Student: What surface of the target does this nanobody cover?

Tutor: The target is a bacterial DUF1971 domain-containing protein, and the modelled site spans several strands, their neighbouring loops and short stretches of helix. All structures and binding outcomes here are computed; none of these binders has been made or tested.

Student: The target sequence is: MTQDLVGCSLPDGLIATGSSPVFERGTLPAALQQEHSLAEGFWAVLHVLAGSVRFEDLQTGEIRRISAPGRQVICPLAPHRLIADGQFRCRIDFFKSPISEPG

And the starting nanobody is: EVQLVESGGRLVRTGGSLRLSCAASGLTSPFDVLSWFRQAPGKEREVVADIVIDVGIYWHADFVKGRFTISRDNAKNTVYLQMNSLKPEDTAVYYCARRTFEGGEVYDHWGQGTQVTVSS

In silico complex, binder last:
């Protein structure tokens, strides 16, 4: 399942700022498994490459299982966490809004 | 080398607002974490908020949720702490500190601190 959070989609024209290493159950940082958010102007996409991981939307309480091959868009100011209760491989790609263009 | 300089602390009244700044230089990784701590008189330092500066992941301590917001300038290595609905118990020296994202909670660089005083 590859659906985004309600009202949350990845805009066109963002600047890629980098990618995480591939994480597995034993290497997924604890900080991502507790409540966190992206600051205004920042987006991310979680890619589940193998297995599955659960994604909790802490605004609504909804929990989704994201199974490979799958992705979850993460929008700014949306509190969430990952729940790592199985085997998986995942990577997170990061993006930001363009800076104002007088250039 | 990493340098962190806090600014913006001052006297404000209960219910007021204040924005603190932490100017960071010499950061070595896009995954460096900057944290705001505070230390009230007679108390231990406590974490207030964190941000992974170049990717924008942030979180707040429960005791400040809804009142304080960490953020950053999209173009600069400056991190802010917007403090709203201030209370006398928020009176403290506020510090900016750095750790790595994947490491333990070892903070290896600290700023000098900036004093926030909230009067009744």
């Amino acid at each position: 399942m590859t659906q985004d959070l309600v009202g949350c989609s990845l805009p066109d024209g963002l600047i890629a700022t980098g990618s995480s290493p591939v994480f597995e159950r034993g290497t997924l940082p604890a900080a991502l498994q507790q409540e966190h958010s992206l600051a205004e102007g920042f987006w991310a996409v979680l890619h589940v490459l193998a297995g599955s991981v659960r994604f909790e939307d802490l605004q609504t309480g909804e929990i989704r299982r994201i199974s490979a091959p799958g992705r979850q868009v993460i929008c700014p100011l949306a509190p969430h966490r990952l729940i790592a209760d199985g085997q998986f491989r995942c990577r997170i790609d990061f993006f930001k809004s363009p800076i104002s263009e007088p250039g | 080398e990493v340098q962190l300089v806090e600014s913006g602390g001052r006297l404000v009244r209960t219910g007021g607002s204040l924005r603190l700044s932490c100017a960071a230089s010499g950061l070595t990784s896009p995954f460096d974490v900057l944290s705001w701590f505070r230390q009230a008189p007679g108390k231990e330092r406590e974490v207030v908020a964190d941000i992974v500066i170049d990717v924008g992941i942030y979180w707040h301590a429960d005791f400040v949720k809804g009142r304080f917001t960490i953020s950053r300038d999209n173009a600069k290595n400056t991190v802010y702490l917007q403090m709203n609905s201030l209370k006398p118990e928020d009176t403290a020296v506020y510090y900016c500190a750095r750790r790595t994202f994947e490491g333990g909670e070892v903070y290896d660089h600290w700023g000098q601190g900036t004093q926030v005083t909230v009067s009744s």

Tutor: Numbering runs sequentially along each chain, without an antibody scheme. Each candidate is compared with the template, meaning the best design so far.

Student: Would a candidate with I51L and G56I in CDR2, plus F101L in CDR3, bind more weakly than the start, or more strongly?

Tutor: More weakly, the prediction says. Neither design has a reliable modelled position on the target, so contacts cannot explain this, and no single mutation can be blamed.

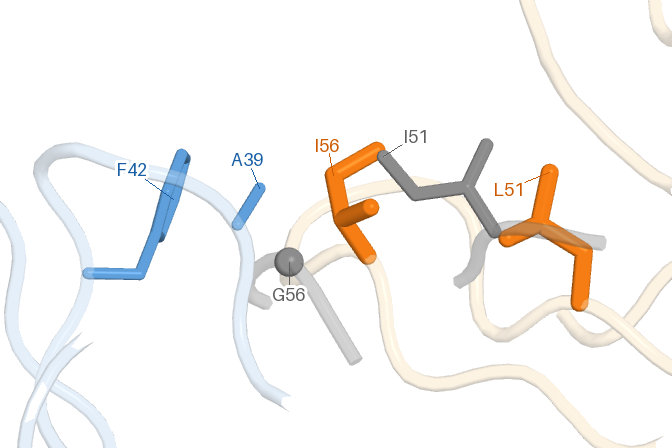
G56I and I51L are shown near target Ala39 and Phe42, with old side chains gray, new ones orange and target residues blue. Dashes in these pictures mark polar contacts in a single prediction; some don't hold up in repeat predictions, and the text doesn't count them.

Student: Would G56V alone outcompete the template for the target?

Tutor: No, it is predicted to lose. Its placement is also uncertain, though a branched valine may fit poorly where glycine needs almost no room. The start remains the template.

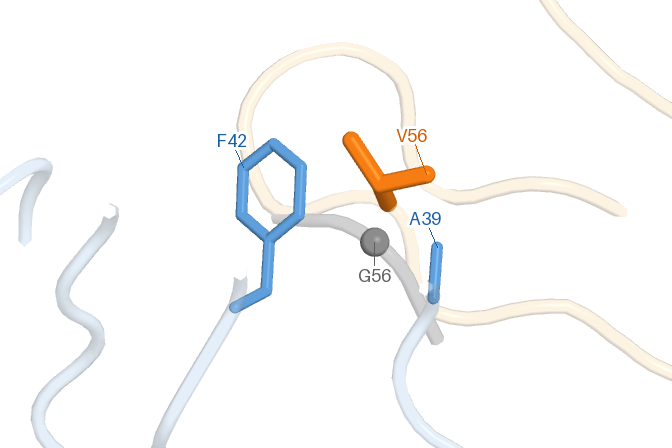
G56V is shown with target Ala39 and Phe42.

Student: How would V55G, I57S and Y58T, all in CDR2, change the interaction?

Tutor: They would be expected to weaken it. There are no trustworthy contacts to compare, but each mutation shrinks a side chain, perhaps leaving less nonpolar surface to bury.

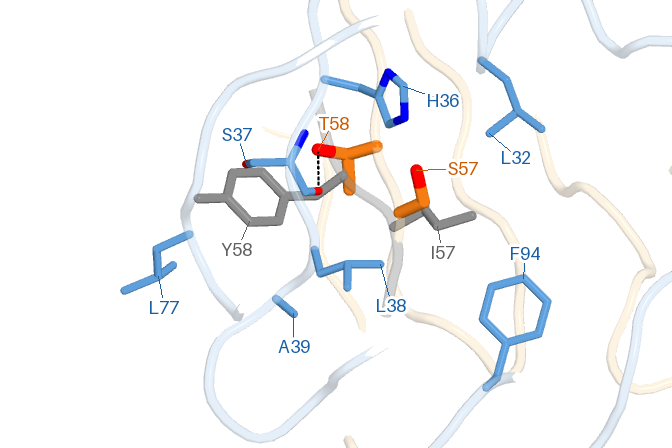
Y58T and I57S are shown with target His36, Ser37, Leu38, Ala39 and nearby residues.

Student: Does F101L by itself weaken or strengthen binding?

Tutor: It strengthens predicted binding. The nanobody now takes a well-defined position, with its Leu101 against target Pro29. Leucine keeps the hydrophobic character and may fit that loop more easily than a rigid ring. This candidate becomes the template.

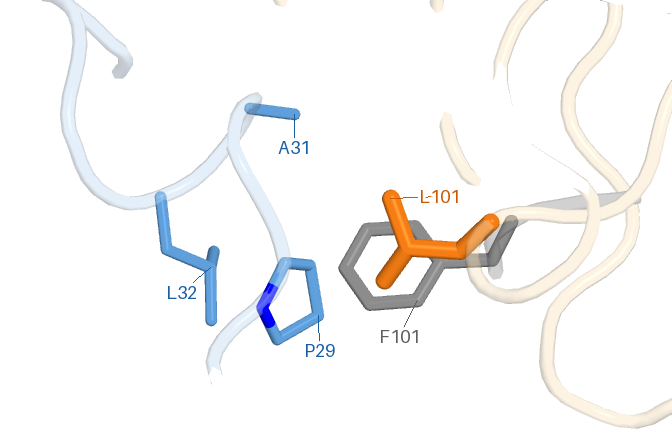
F101L is shown with target Pro29, Ala31 and Leu32.

Student: Does Y58M in CDR2 make the association less stable?

Tutor: No, the modelled association becomes more stable. Binder Tyr58 lies against target Ser37, Leu38, Ala39 and Leu77. Methionine keeps the backbone hydrogen bond to Ser37 but rests only on Ala39, so the contacts don't explain the gain. Met58 carries forward.

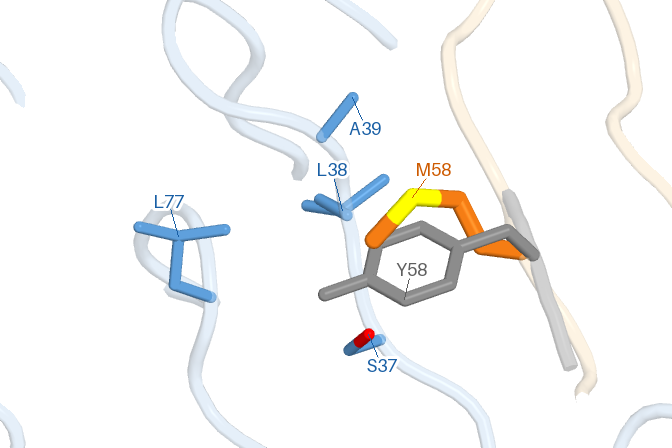
Y58M is shown with target Ser37, Leu38, Ala39 and Leu77.

Student: With D54M, V55W and M58F in CDR2, would binding be weaker or stronger?

Tutor: Much weaker, by prediction. Binder position 54 still only grazes target Thr17 and Phe42. The tryptophan reaches target Ser20 as well as Phe94, and the phenylalanine regains the earlier tyrosine's contacts, but binder Phe31 loses its packing against Phe94. The larger rings may crowd the site, though the mutations' effects cannot be separated.

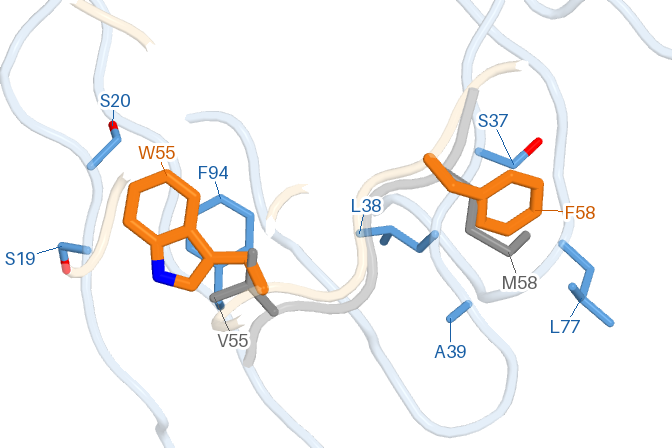
M58F and V55W are shown with target residues including Ser20, Leu38, Leu77 and Phe94.

Student: Would F31T, in CDR1, outcompete the template?

Tutor: No, it would be expected to lose. Binder Phe31 leans on target Phe94, whereas threonine makes no consistent contact. A small polar side chain probably cannot replace the ring's reach and hydrophobic surface.

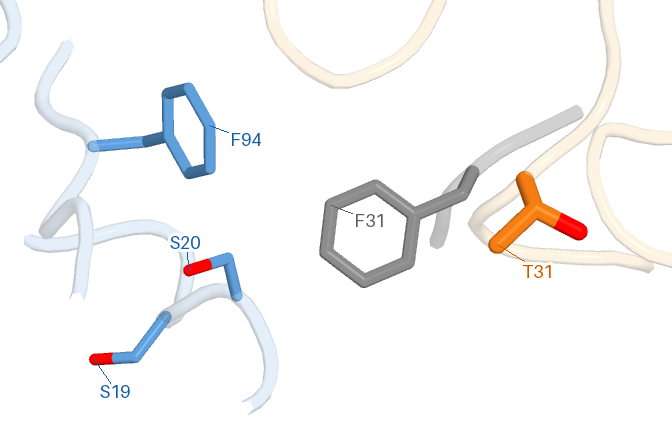
F31T is shown with target Ser19, Ser20 and Phe94.

Student: How would P30R, next door in CDR1, change the interaction?

Tutor: It likely wouldn't, according to the prediction. Binder Pro30 has no lasting contact, and arginine merely brushes target Thr17, Gly18 and Ser19. Binder Ile57 also picks up target Leu38, with no evident benefit. The template keeps proline.

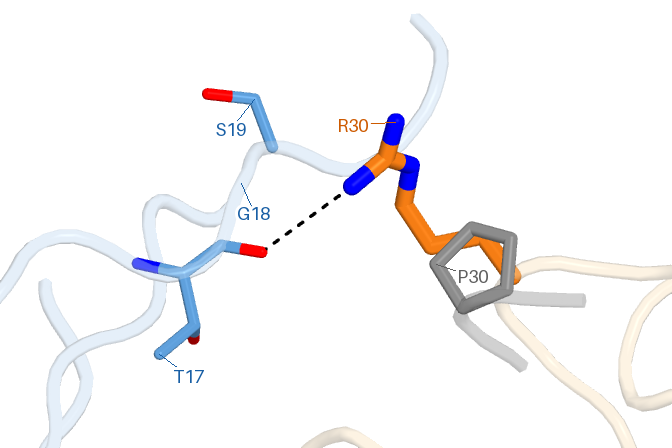
P30R is shown with target Thr17, Gly18 and Ser19.

Student: Does G56F in CDR2 weaken or strengthen binding?

Tutor: It greatly weakens predicted binding. Binder Gly56 forms a backbone-to-backbone hydrogen bond with target Ala39, and with phenylalanine the nanobody can no longer be placed reliably. Such a close approach probably leaves little room for a side chain, which also fits the G56V result.

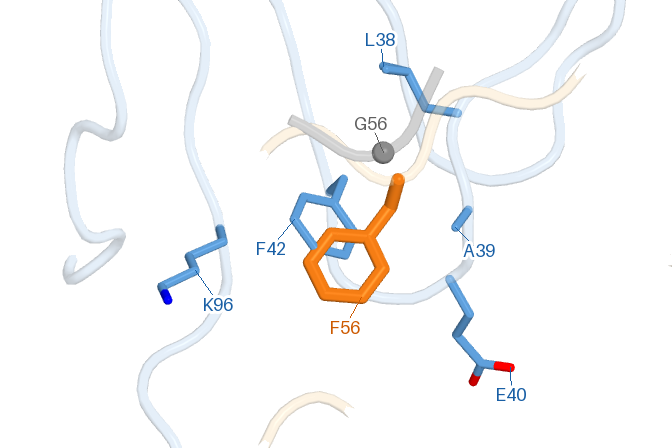
The G56F candidate is laid onto the template's pose, near target Leu38, Ala39, Glu40, Phe42 and Lys96.

Student: Do P30R in CDR1 and D54R and V55L in CDR2 together make the association less stable?

Tutor: No, it is computed to be more stable. Binder Arg30 now sits against target Gly18, Arg54 just skims target Phe42, and Leu55 keeps valine's contact with target Phe94, although binder Phe31 eases off that ring. Since P30R alone changes little, the CDR2 mutations may matter, but neither is isolated. All three enter the template.

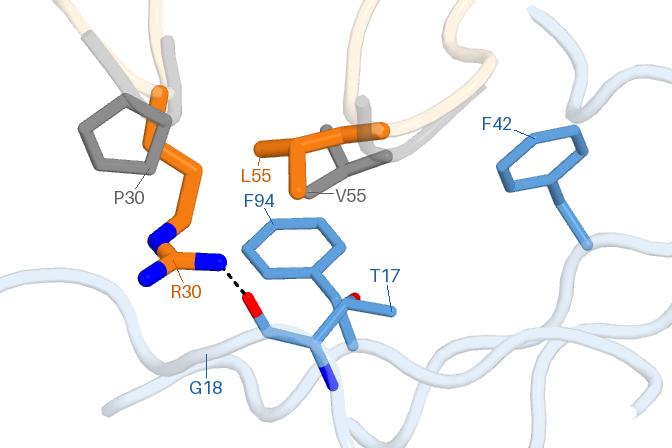
V55L and P30R are shown with target Thr17, Gly18, Phe42 and Phe94.

Student: Would R30L bind more weakly than this template, or more strongly?

Tutor: More strongly, in the model. Both side chains lie against target Gly18. Glycine leaves the strand's backbone exposed, and leucine may cover that flat patch without the cost of partly burying a charge. Leu30 is kept.

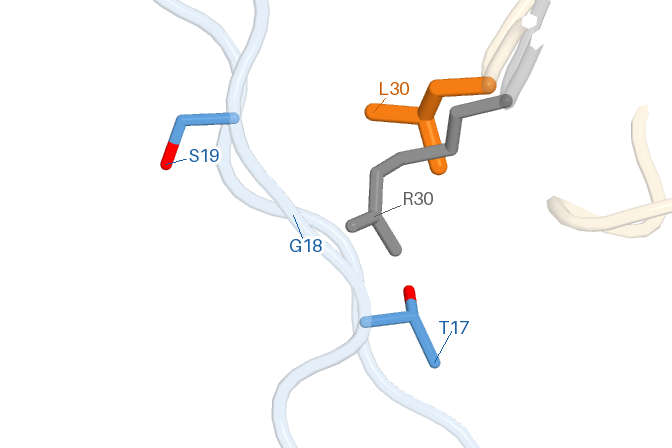
R30L is shown with target Thr17, Gly18 and Ser19.

Student: Would a candidate with F31Q in CDR1, and G56V and M58L in CDR2, outcompete the template?

Tutor: No, it is predicted to lose by a wide margin. In the template, Phe31 lightly touches target Ser19 through Pro21 and Phe94, while binder Gly56 and Met58 bond to the backbone of target Ala39 and Ser37. The candidate has no dependable bound arrangement. Losing glycine is a reasonable suspect, but the other mutations may contribute.

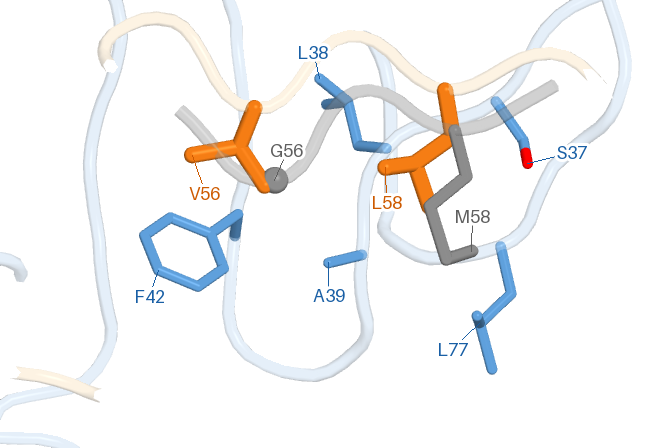
M58L and G56V are shown with target Ser37, Leu38, Ala39, Phe42 and Leu77.

Student: How would E102L in CDR3 change the interaction?

Tutor: It would strengthen the predicted interaction. Binder Glu102 has no regular partner, whereas leucine nestles against target Pro21 and Phe23. Those nonpolar rings probably suit a hydrocarbon side chain better than a carboxylate that prefers water. Leu102 joins the template.

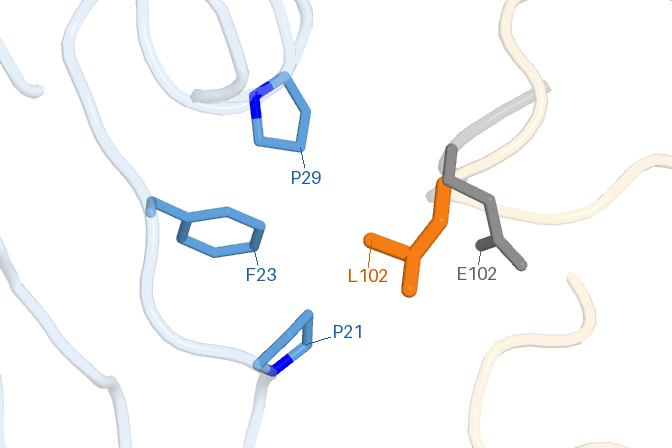
E102L is shown with target Pro21, Phe23 and Pro29.

Student: Do G56N and W59E in CDR2, with L101R in CDR3, weaken or strengthen binding?

Tutor: They sharply weaken modelled binding. Binder Trp59 rests on target Ala31 and His36 and hydrogen-bonds to the Ala31 backbone, while binder Leu101 grazes target Pro29 and Ala31. With charges at both positions and binder Gly56 replaced, no convincing complex emerges. Any of the three could be responsible.

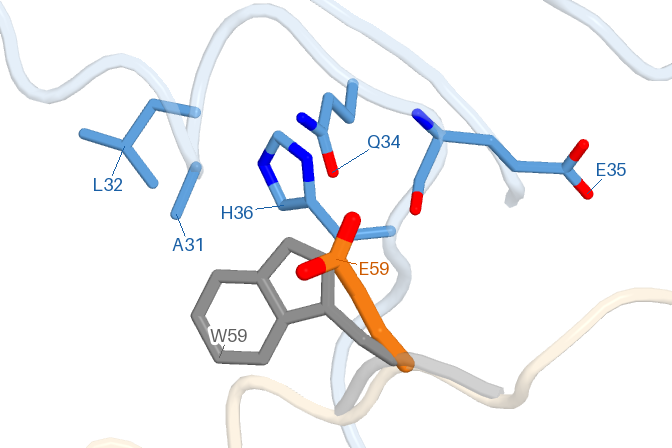
W59E is shown with the candidate laid onto the template's pose, near target Ala31, Leu32, Gln34, Glu35 and His36.

Student: Does L55K in CDR2 make the association less stable?

Tutor: Yes, the predicted association is less stable. Lysine keeps leucine's contact with target Phe94 and adds hydrogen bonding to target Thr17, including its backbone, while binder Phe31 returns to Phe94. Presumably these gains don't repay the cost of stripping water from a charge beside a hydrophobic patch. Leu55 stays.

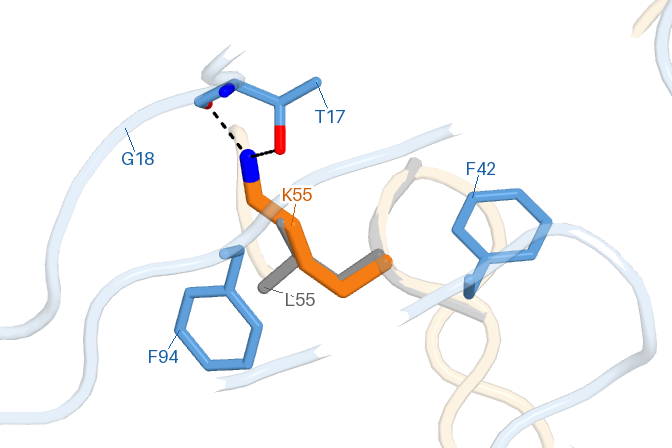
L55K is shown with target Thr17, Gly18, Phe42 and Phe94.

Student: Would M58Y, restoring the CDR2 tyrosine, bind more weakly or more strongly?

Tutor: Probably neither; the predictions are roughly equal. Tyrosine keeps the backbone bond to target Ser37 and extends its packing from Ala39 to Ser37 and Leu38. However, binder Ile57 loses target Leu38, and binder Trp59 loses its hydrogen bond to target Ala31. These shifts may cancel, so methionine's earlier advantage seems to depend on its surroundings. The template keeps Met58.

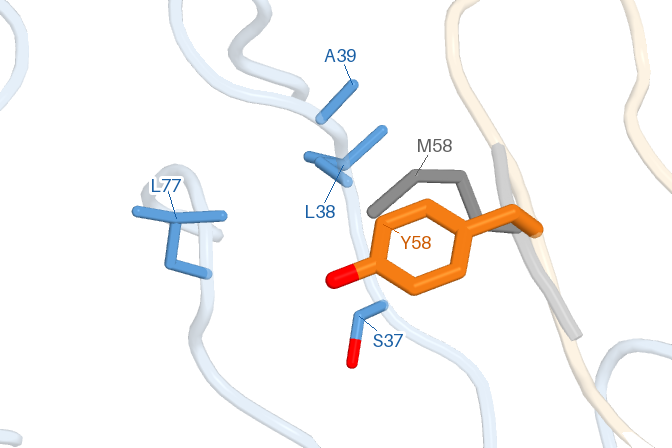
M58Y is shown with target Ser37, Leu38, Ala39 and Leu77.

Student: Would F31A in CDR1 outcompete the template?

Tutor: No, it is expected to lose heavily. Binder Phe31 here lies against target Ser20, while alanine holds no stable contact. Binder Leu102 also comes away from target Pro21 and Phe23, and binder Ile57 from target Leu38. New packing of binder Met58 on target Ser37, and of framework Lys65 on target Glu35, doesn't compensate. The ring may help set the angle of the whole nanobody.

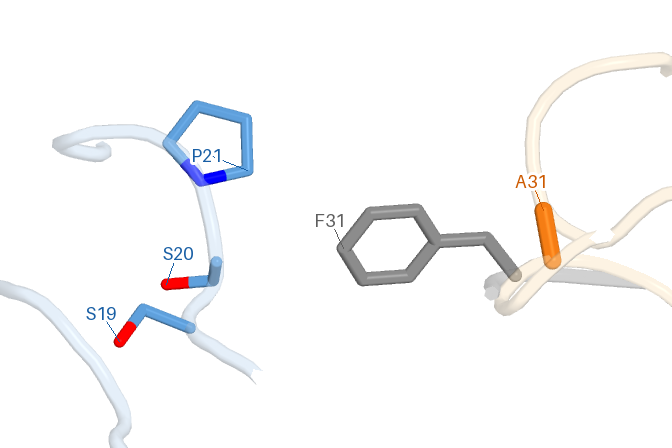
F31A is shown with target Ser19, Ser20 and Pro21.

Student: Which design comes out best overall?

Tutor: The template that takes on E102L. It carries P30L, D54R, V55L, Y58M, F101L and E102L relative to the start, and is predicted to bind far better, with a confidently modelled interface. Its sequence is: EVQLVESGGRLVRTGGSLRLSCAASGLTSLFDVLSWFRQAPGKEREVVADIVIRLGIMWHADFVKGRFTISRDNAKNTVYLQMNSLKPEDTAVYYCARRTLLGGEVYDHWGQGTQVTVSS

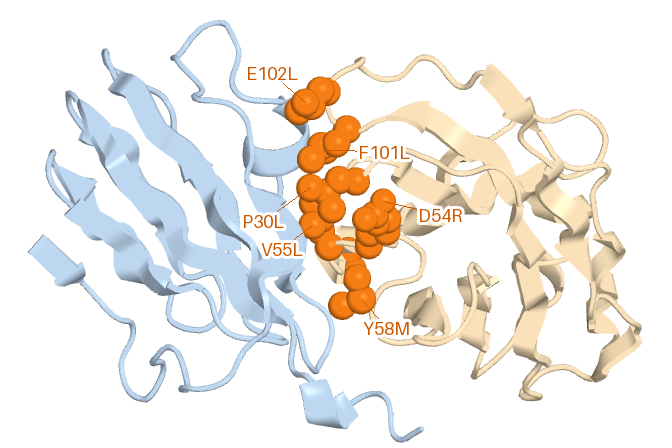
The whole final complex is shown with the target pale blue, the binder pale orange and side chains that differ from the start as orange spheres.

Student: So what does this target want from a binder?

Tutor: The predictions favor a CDR2 lying close along the target's backbone, with Gly56 hydrogen-bonded to target Ala39 and position 58 to target Ser37. Methionine suits position 58, and tyrosine does about as well in the final setting. Hydrophobic binder side chains surround those bonds: Leu55 on target Phe94, Ile57 on target His36, Leu38 and Phe94, and Trp59 on target Ala31 and His36.

In the other binder loops, they favor leucine at 30 over target Gly18, phenylalanine at 31 by target Ser20, leucine rather than phenylalanine at 101, and leucine at 102 against target Pro21 and Phe23. Framework Arg72 and Asn74 touch target Phe42 and Glu101 respectively, though no mutation probes their importance.

The predictions argue against replacing binder Gly56, shrinking Phe31 or putting lysine at 55. Extra contacts alone are a poor guide: what seems favored is a nonpolar side chain that fits its patch and leaves the neighbouring contacts in place.